# Engineering an antibody against an XRE family regulator

An aspartate in a loop, a short way along the chain from a pair of arginines, marked this site on an XRE family transcriptional regulator from Terriglobia. The binder was an antibody Fv.

Target sequence: MTFDDLRARLISNLRLRVRSGEVTERSLARLTGVSQPHLHHILKGKRKLSLEMADLILRRLDMSVVDLLSPEELRERRPHR

Starting binder: VH: EVQLVESGGGLVQPGKSLKLSCEASGFKISDSSMHWVRQAPGRGLESVAYINRDIDLTKYADAVKGRFTVSRDNAKNLLFLQMNILKSEDTAMYYCARKERQALYWGQGTMVTVSS VL: DIQMTQSPSSLPASLGDRVTINCQASQDVSNQLNWYQQKPGKAPKLLIYYLINLEDGVPSRFSGSGSGRDSSFTISSLESEDIGSYYCQQGFSFLTTFGPGTKLEIK

Predicted complex (target, then binder):
Amino acid sequence: MTFDDLRARLISNLRLRVRSGEVTERSLARLTGVSQPHLHHILKGKRKLSLEMADLILRRLDMSVVDLLSPEELRERRPHR
Amino acid sequence: EVQLVESGGGLVQPGKSLKLSCEASGFKISDSSMHWVRQAPGRGLESVAYINRDIDLTKYADAVKGRFTVSRDNAKNLLFLQMNILKSEDTAMYYCARKERQALYWGQGTMVTVSS
Amino acid sequence: DIQMTQSPSSLPASLGDRVTINCQASQDVSNQLNWYQQKPGKAPKLLIYYLINLEDGVPSRFSGSGSGRDSSFTISSLESEDIGSYYCQQGFSFLTTFGPGTKLEIK
Repeated sequence: MTFDDLRARLISNLRLRVRSGEVTERSLARLTGVSQPHLHHILKGKRKLSLEMADLILRRLDMSVVDLLSPEELRERRPHR
Repeated sequence: EVQLVESGGGLVQPGKSLKLSCEASGFKISDSSMHWVRQAPGRGLESVAYINRDIDLTKYADAVKGRFTVSRDNAKNLLFLQMNILKSEDTAMYYCARKERQALYWGQGTMVTVSS
Repeated sequence: DIQMTQSPSSLPASLGDRVTINCQASQDVSNQLNWYQQKPGKAPKLLIYYLINLEDGVPSRFSGSGSGRDSSFTISSLESEDIGSYYCQQGFSFLTTFGPGTKLEIK
């Protein structure tokens, strides 16, 4: 799994939250400090989500990269040490 | 050891106020988003309030919006729930809960009874 | 609001039975669906997080499966200490919601 894969999964998660009404684009922009037009372009795939912004978004939504993994990936990555 | 200990419950008349406290130990309350969840006698679990770890964001159930306020004192490691204009339907066990890995870790609860 | 449903609402079972409880969410909650046990007079206790992951100290007879729309919780061989209520919960929203619960009883 690459950083580009994680970035794409975060974008998909954000789209799900907006589509479901959990957040609006305006409220998500406010949470992250990103302008609403910039966030709109990111969600439409017209602008790249920077790593710094991805990390901020995760933190503000009470998420980590673990939340972007599938159930199978989570089980395979669970350490025994 | 991580622990959450709620206090401040009791018997109160309708229309009155009550402030619940939750003392956290074994972790910094500023590092976790926190929840208040209630359970009326013989009923299921109902979320009441949420406060974000990172920013001043709070969320409330519709049934308590405008009447309840969640807050915290990071220096004292305390979470609070200010409950105003209490109603009989607010009678419940109130749990403080820490959010980790998108799941909740619970205290033992404090009972609030609203009755005339 | 994300609505969570559970079936069955009440589940009488015998010791040693395989028990399955189902949970549905009104929308996809990704991997952010968890399971709790609540024994009478006690606070809820986390059993399963991220759909399938066993919390530390939880016996291996407990398991979770499914998706963020349709999840199942299974006890492979029921023991007397498993009596209580079981709740699913979505952690996707800031303000979380719970299923209505399933009361597990020994018959």

The heavy chain surrounded that aspartate, Asp62, while the light chain reached target Leu16, Asp67 and Pro71. Numbering is sequential along each chain, and residues not labelled heavy or light belong to the target. All structures and outcomes were computed, not measured. Each variant was built from and compared with the best design so far, called the reference.

## 1. Light position 50

With light tyrosine 50 mutated to leucine, predicted binding was about the same, and the reference stood. The tyrosine had rested against target Val66, Asp67 and Leu74 and hydrogen-bonded to Asp67, whereas leucine only grazed the surface. New contacts between heavy Arg53 and Arg59 may have compensated.

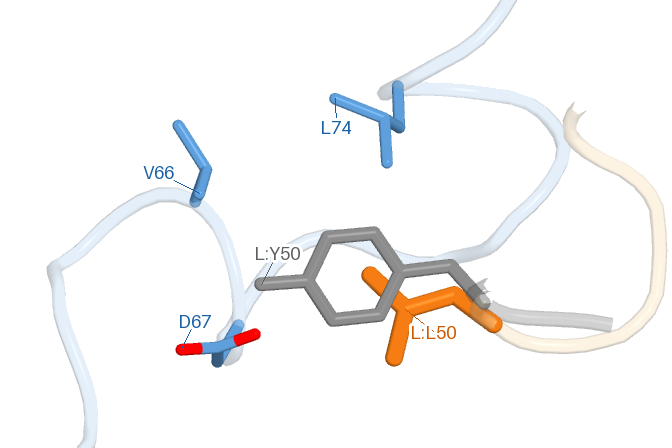
Light tyrosine 50 to leucine near Val66, Asp67 and Leu74, with the old side chain gray, the new one orange and target residues blue. These views use one predicted model apiece and draw its polar contacts as dashes; the description keeps to bonds found in a majority of the models.

## 2. Heavy position 33

Mutating heavy serine 33 to glutamine lowered predicted binding, and the variant was discarded. Glutamine touched target Asp62 without the serine's hydrogen bond, and heavy Tyr50 lost its own bond to that aspartate. The longer side chain probably disturbed a close-fitting polar network.

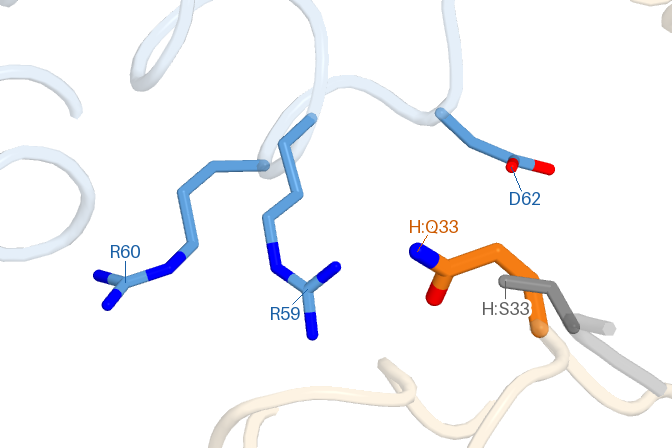
Heavy serine 33 to glutamine, with target Arg59, Arg60 and Asp62.

## 3. Light position 92

Light phenylalanine 92 to leucine was a predicted downgrade and was dropped. Leucine kept the contact and backbone hydrogen bond with target Arg17 but no longer reached Leu16. The large nonpolar ring apparently covered that helix better.

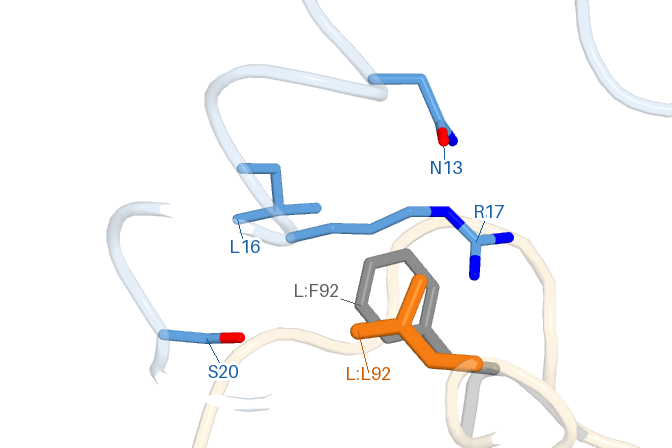
Light phenylalanine 92 to leucine, with target Asn13, Leu16, Arg17 and Ser20.

## 4. Light position 52

The variant carrying light isoleucine 52 to tryptophan underperformed the reference in predicted binding and was set aside. Both side chains lay against target Pro71 and Arg75, so the added bulk found no new partner. The contacts did not explain the decline.

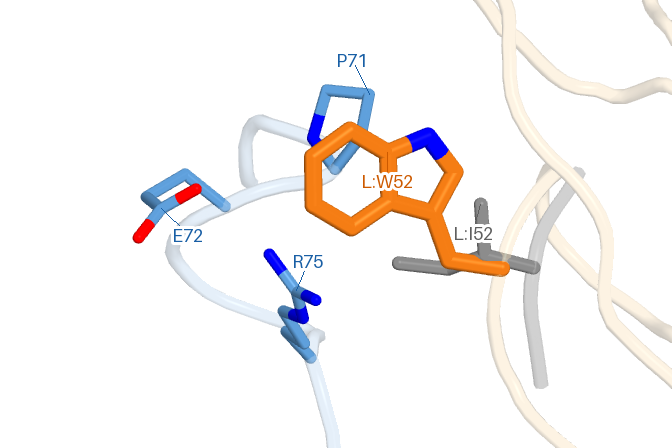
Light isoleucine 52 to tryptophan, with target Pro71, Glu72 and Arg75.

## 5. Light positions 50 and 92

With light tyrosine 50 to glutamine and light phenylalanine 92 to histidine in place, the binder was predicted to bind worse, and neither was kept. Glutamine preserved the hydrogen bond to target Asp67 but gave up the packing against Val66, Asp67 and Leu74. Histidine, like leucine before it, held Arg17 and lost Leu16. Either loss of nonpolar contact could have contributed.

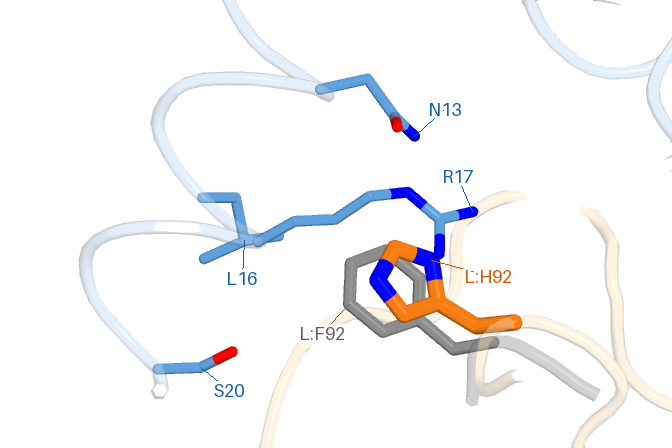
Light phenylalanine 92 to histidine, with target Asn13, Leu16, Arg17 and Ser20.

## 6. Heavy position 33

Changing heavy serine 33 to lysine reduced predicted binding, so serine stayed. A positive charge might seem suited to target Asp62, but lysine bonded to its backbone and formed no salt bridge. Heavy Asn52 gained a hydrogen bond to Asp62, while heavy Tyr50 again lost one. Fit seemed to matter more than charge.

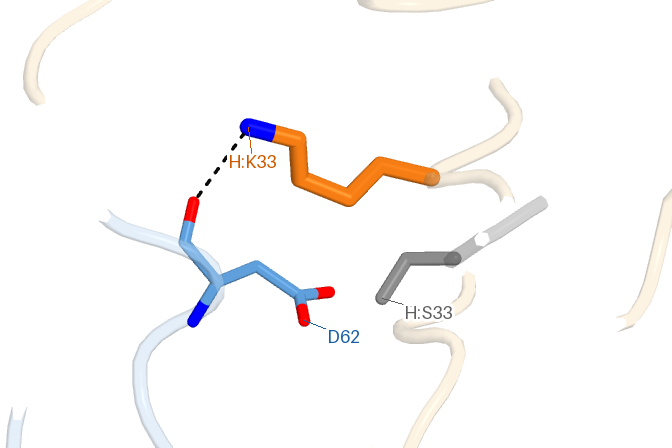
Heavy serine 33 to lysine, with target Asp62.

## 7. Heavy position 53

Heavy arginine 53 to tyrosine was a predicted upgrade and became the reference. It exchanged a salt bridge to target Asp62 for simple packing, while light Ile52 gained contact with Glu72 and heavy positions 54 and 55 lost some packing. Removing a positive charge near target Arg59 may have outweighed these losses.

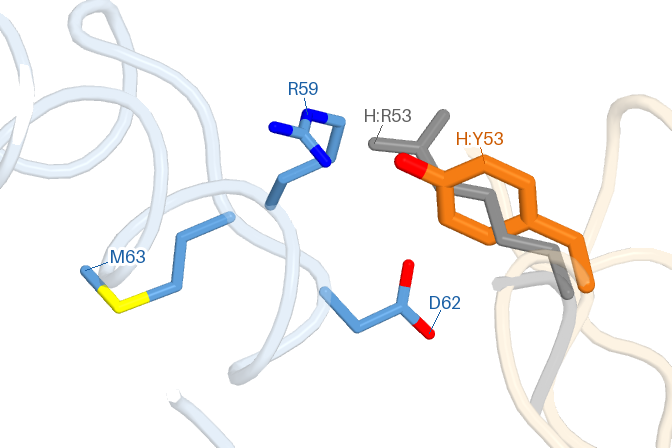
Heavy arginine 53 to tyrosine, with target Arg59, Asp62 and Met63.

## 8. Heavy positions 33 and 99

The variant combining heavy serine 33 to glycine with heavy lysine 99 to asparagine fell far below the reference in predicted binding and was rejected. Glycine could not supply the serine's hydrogen bond to target Asp62. Asparagine offered a neutral hydrogen bond where lysine, in this reference, had made a salt bridge. Weakening both partners of one carboxylate probably explained the large drop, though their shares were not separated.

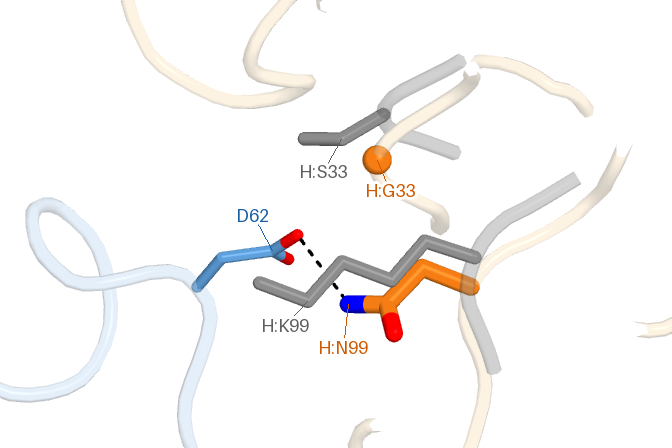
Heavy lysine 99 to asparagine and serine 33 to glycine, with target Asp62.

## 9. Heavy position 102

With heavy glutamine 102 mutated to arginine, predicted binding was worse, and glutamine was retained. Glutamine had linked the target's Asp62 backbone to Asp67 through hydrogen bonds. Arginine kept the backbone bond and formed a salt bridge to Asp67, but brought its charge close to Arg17. That repulsion plausibly outweighed the attraction.

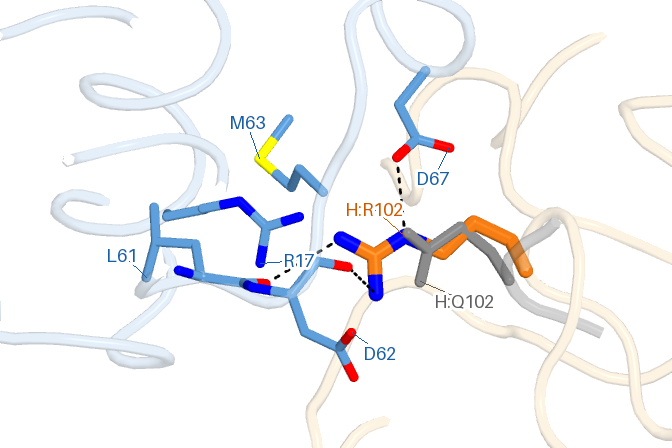
Heavy glutamine 102 to arginine, with target Arg17, Leu61, Asp62, Met63 and Asp67.

## 10. Heavy positions 52 and 54

Mutating heavy asparagine 52 to histidine and heavy aspartate 54 to glutamate raised predicted binding, and both entered the reference. Where asparagine had made only glancing contact, histidine hydrogen-bonded to the backbone of target Arg59 and Arg60 and leaned against Arg60. Glutamate kept the salt bridges to both arginines and added packing against Arg59. Greater reach may have helped at either position.

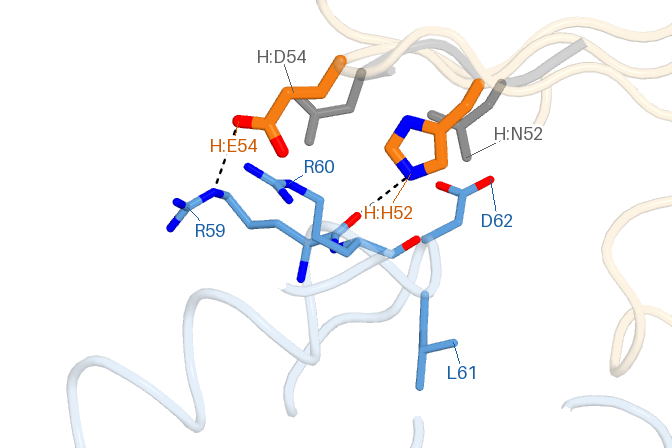
Heavy asparagine 52 to histidine and aspartate 54 to glutamate, with target Arg59, Arg60, Leu61 and Asp62.

## 11. Heavy position 99

Heavy lysine 99 to arginine was predicted to be neutral and was not adopted. Arginine lost the packing against target Asp62 but preserved the salt bridge, suggesting that either positive side chain could serve.

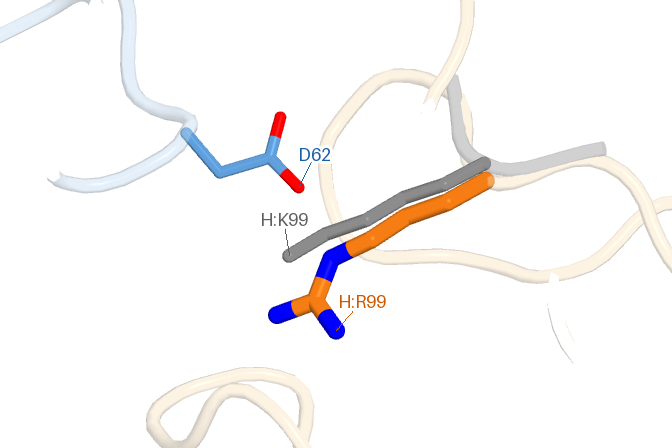
Heavy lysine 99 to arginine, with target Asp62.

## 12. Heavy position 33

The variant bearing heavy serine 33 to proline trailed the reference in predicted binding and was abandoned. Proline touched target Asp62 but could donate no hydrogen bond, and heavy Tyr53 lost contact with that residue. Like the other replacements, it apparently could not do the work of serine's small hydroxyl.

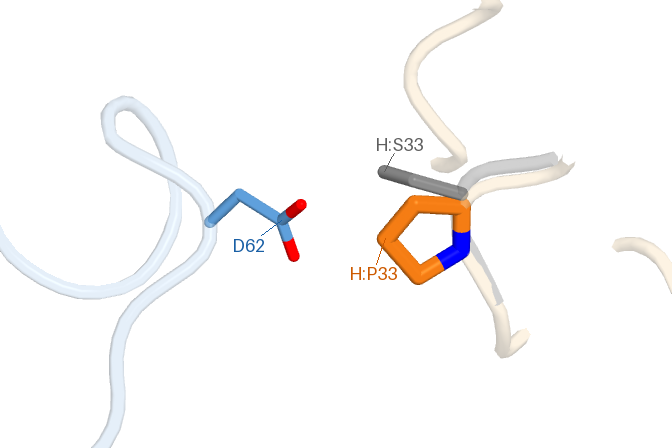
Heavy serine 33 to proline, with target Asp62.

## 13. Light position 53

With light asparagine 53 changed to isoleucine, predicted binding was similar, leaving the reference unchanged. Isoleucine kept the contact with target Leu74 and also reached Arg78, but light Asn31 and Leu51 slipped off Pro71. Gains and losses seemed to cancel.

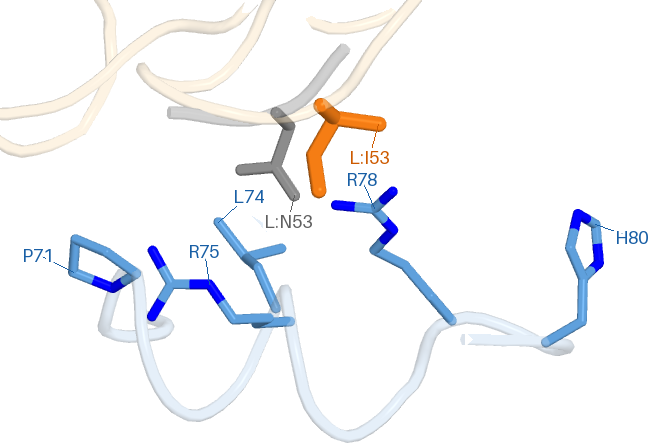
Light asparagine 53 to isoleucine, with target Pro71, Leu74, Arg75, Arg78 and His80.

## 14. Light positions 28 and 51

Mutating light aspartate 28 to leucine and light leucine 51 to methionine left predicted binding about level, and neither was carried forward. Leucine met target Leu16 as aspartate had, while methionine largely withdrew from Pro71. Hydrogen bonds to the Asp67 and Leu69 backbone passed from light Asn31 to light Tyr50, suggesting rearrangement without net gain.

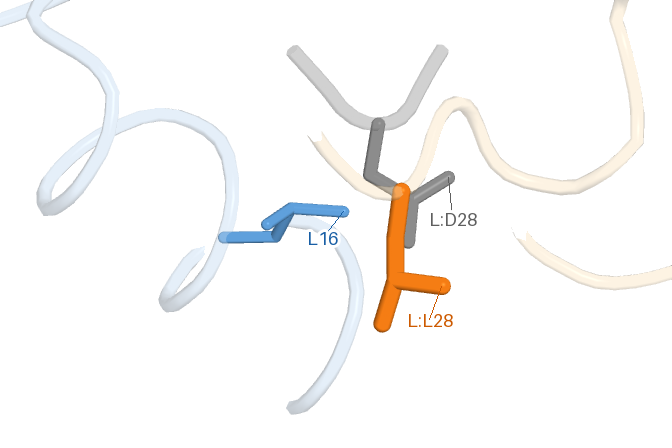
Light aspartate 28 to leucine, with target Leu16.

## 15. Heavy position 52

Returning heavy histidine 52 to asparagine was a predicted downgrade, so histidine remained. The backbone hydrogen bonds to target Arg59 and Arg60 disappeared, along with the packing against Arg60. Because heavy Glu54 was still present, this variant showed that histidine made its own contribution.

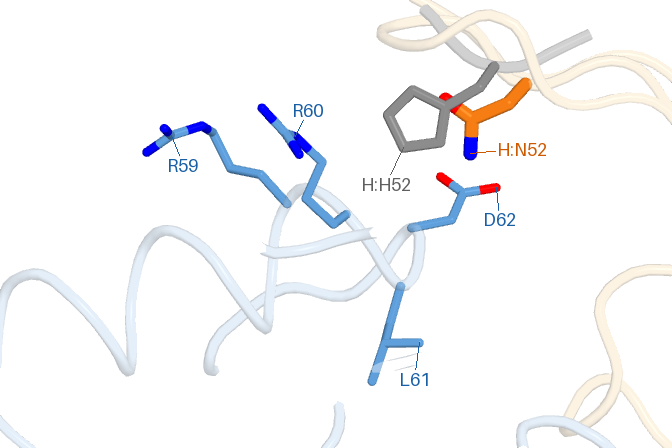
Heavy histidine 52 to asparagine, with target Arg59, Arg60, Leu61 and Asp62.

## 16. Light position 32

The variant carrying light glutamine 32 to tyrosine outperformed the reference in predicted binding and replaced it. Glutamine had merely brushed target Arg17 and Asp67. Tyrosine lay against Asp67 and hydrogen-bonded to its backbone and to Asn13. Spanning these helices probably more than repaid the backbone bonds lost by light Asn31.

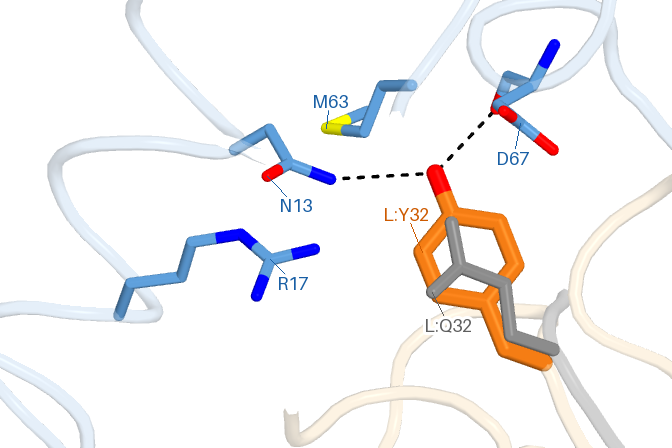
Light glutamine 32 to tyrosine, with target Asn13, Arg17, Met63 and Asp67.

## What the target favors

The best design carried heavy His52, Tyr53 and Glu54 and light Tyr32. It was predicted to bind far better than the starting antibody, with a confidently modelled interface.

Final binder: VH: EVQLVESGGGLVQPGKSLKLSCEASGFKISDSSMHWVRQAPGRGLESVAYIHYEIDLTKYADAVKGRFTVSRDNAKNLLFLQMNILKSEDTAMYYCARKERQALYWGQGTMVTVSS VL: DIQMTQSPSSLPASLGDRVTINCQASQDVSNYLNWYQQKPGKAPKLLIYYLINLEDGVPSRFSGSGSGRDSSFTISSLESEDIGSYYCQQGFSFLTTFGPGTKLEIK

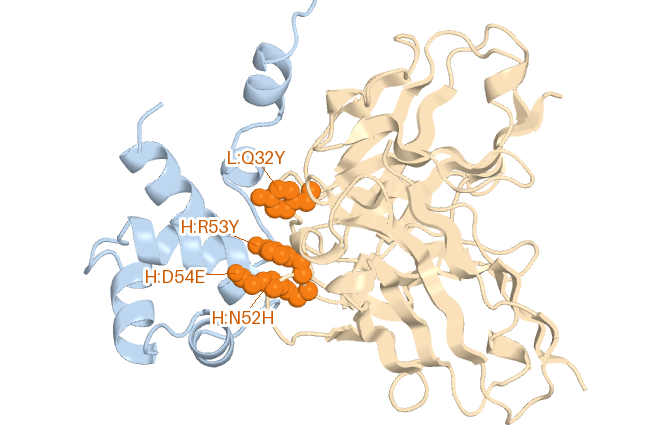
The final complex, with the target pale blue, the binder pale orange and side chains differing from the start as orange spheres.

Around target Asp62, the predictions favored serine at heavy 33, a hydrogen bond from heavy Tyr50, and lysine or arginine at heavy 99. Beside Arg59 and Arg60, they favored histidine at heavy 52 and tyrosine over arginine at heavy 53. An acidic side chain at heavy 54 paired with those arginines, though glutamate's advantage over aspartate was never isolated.

At Asp67, the preferred partners were neutral hydrogen bonders: glutamine at heavy 102 and tyrosine at light 32. Leu16 was best covered by phenylalanine at light 92, while light 28, 50, 51 and 53 appeared more tolerant.

The predictions argued against replacing heavy Ser33, putting tryptophan at light 52, or placing positive charge close to the target's arginines, even when it made a salt bridge.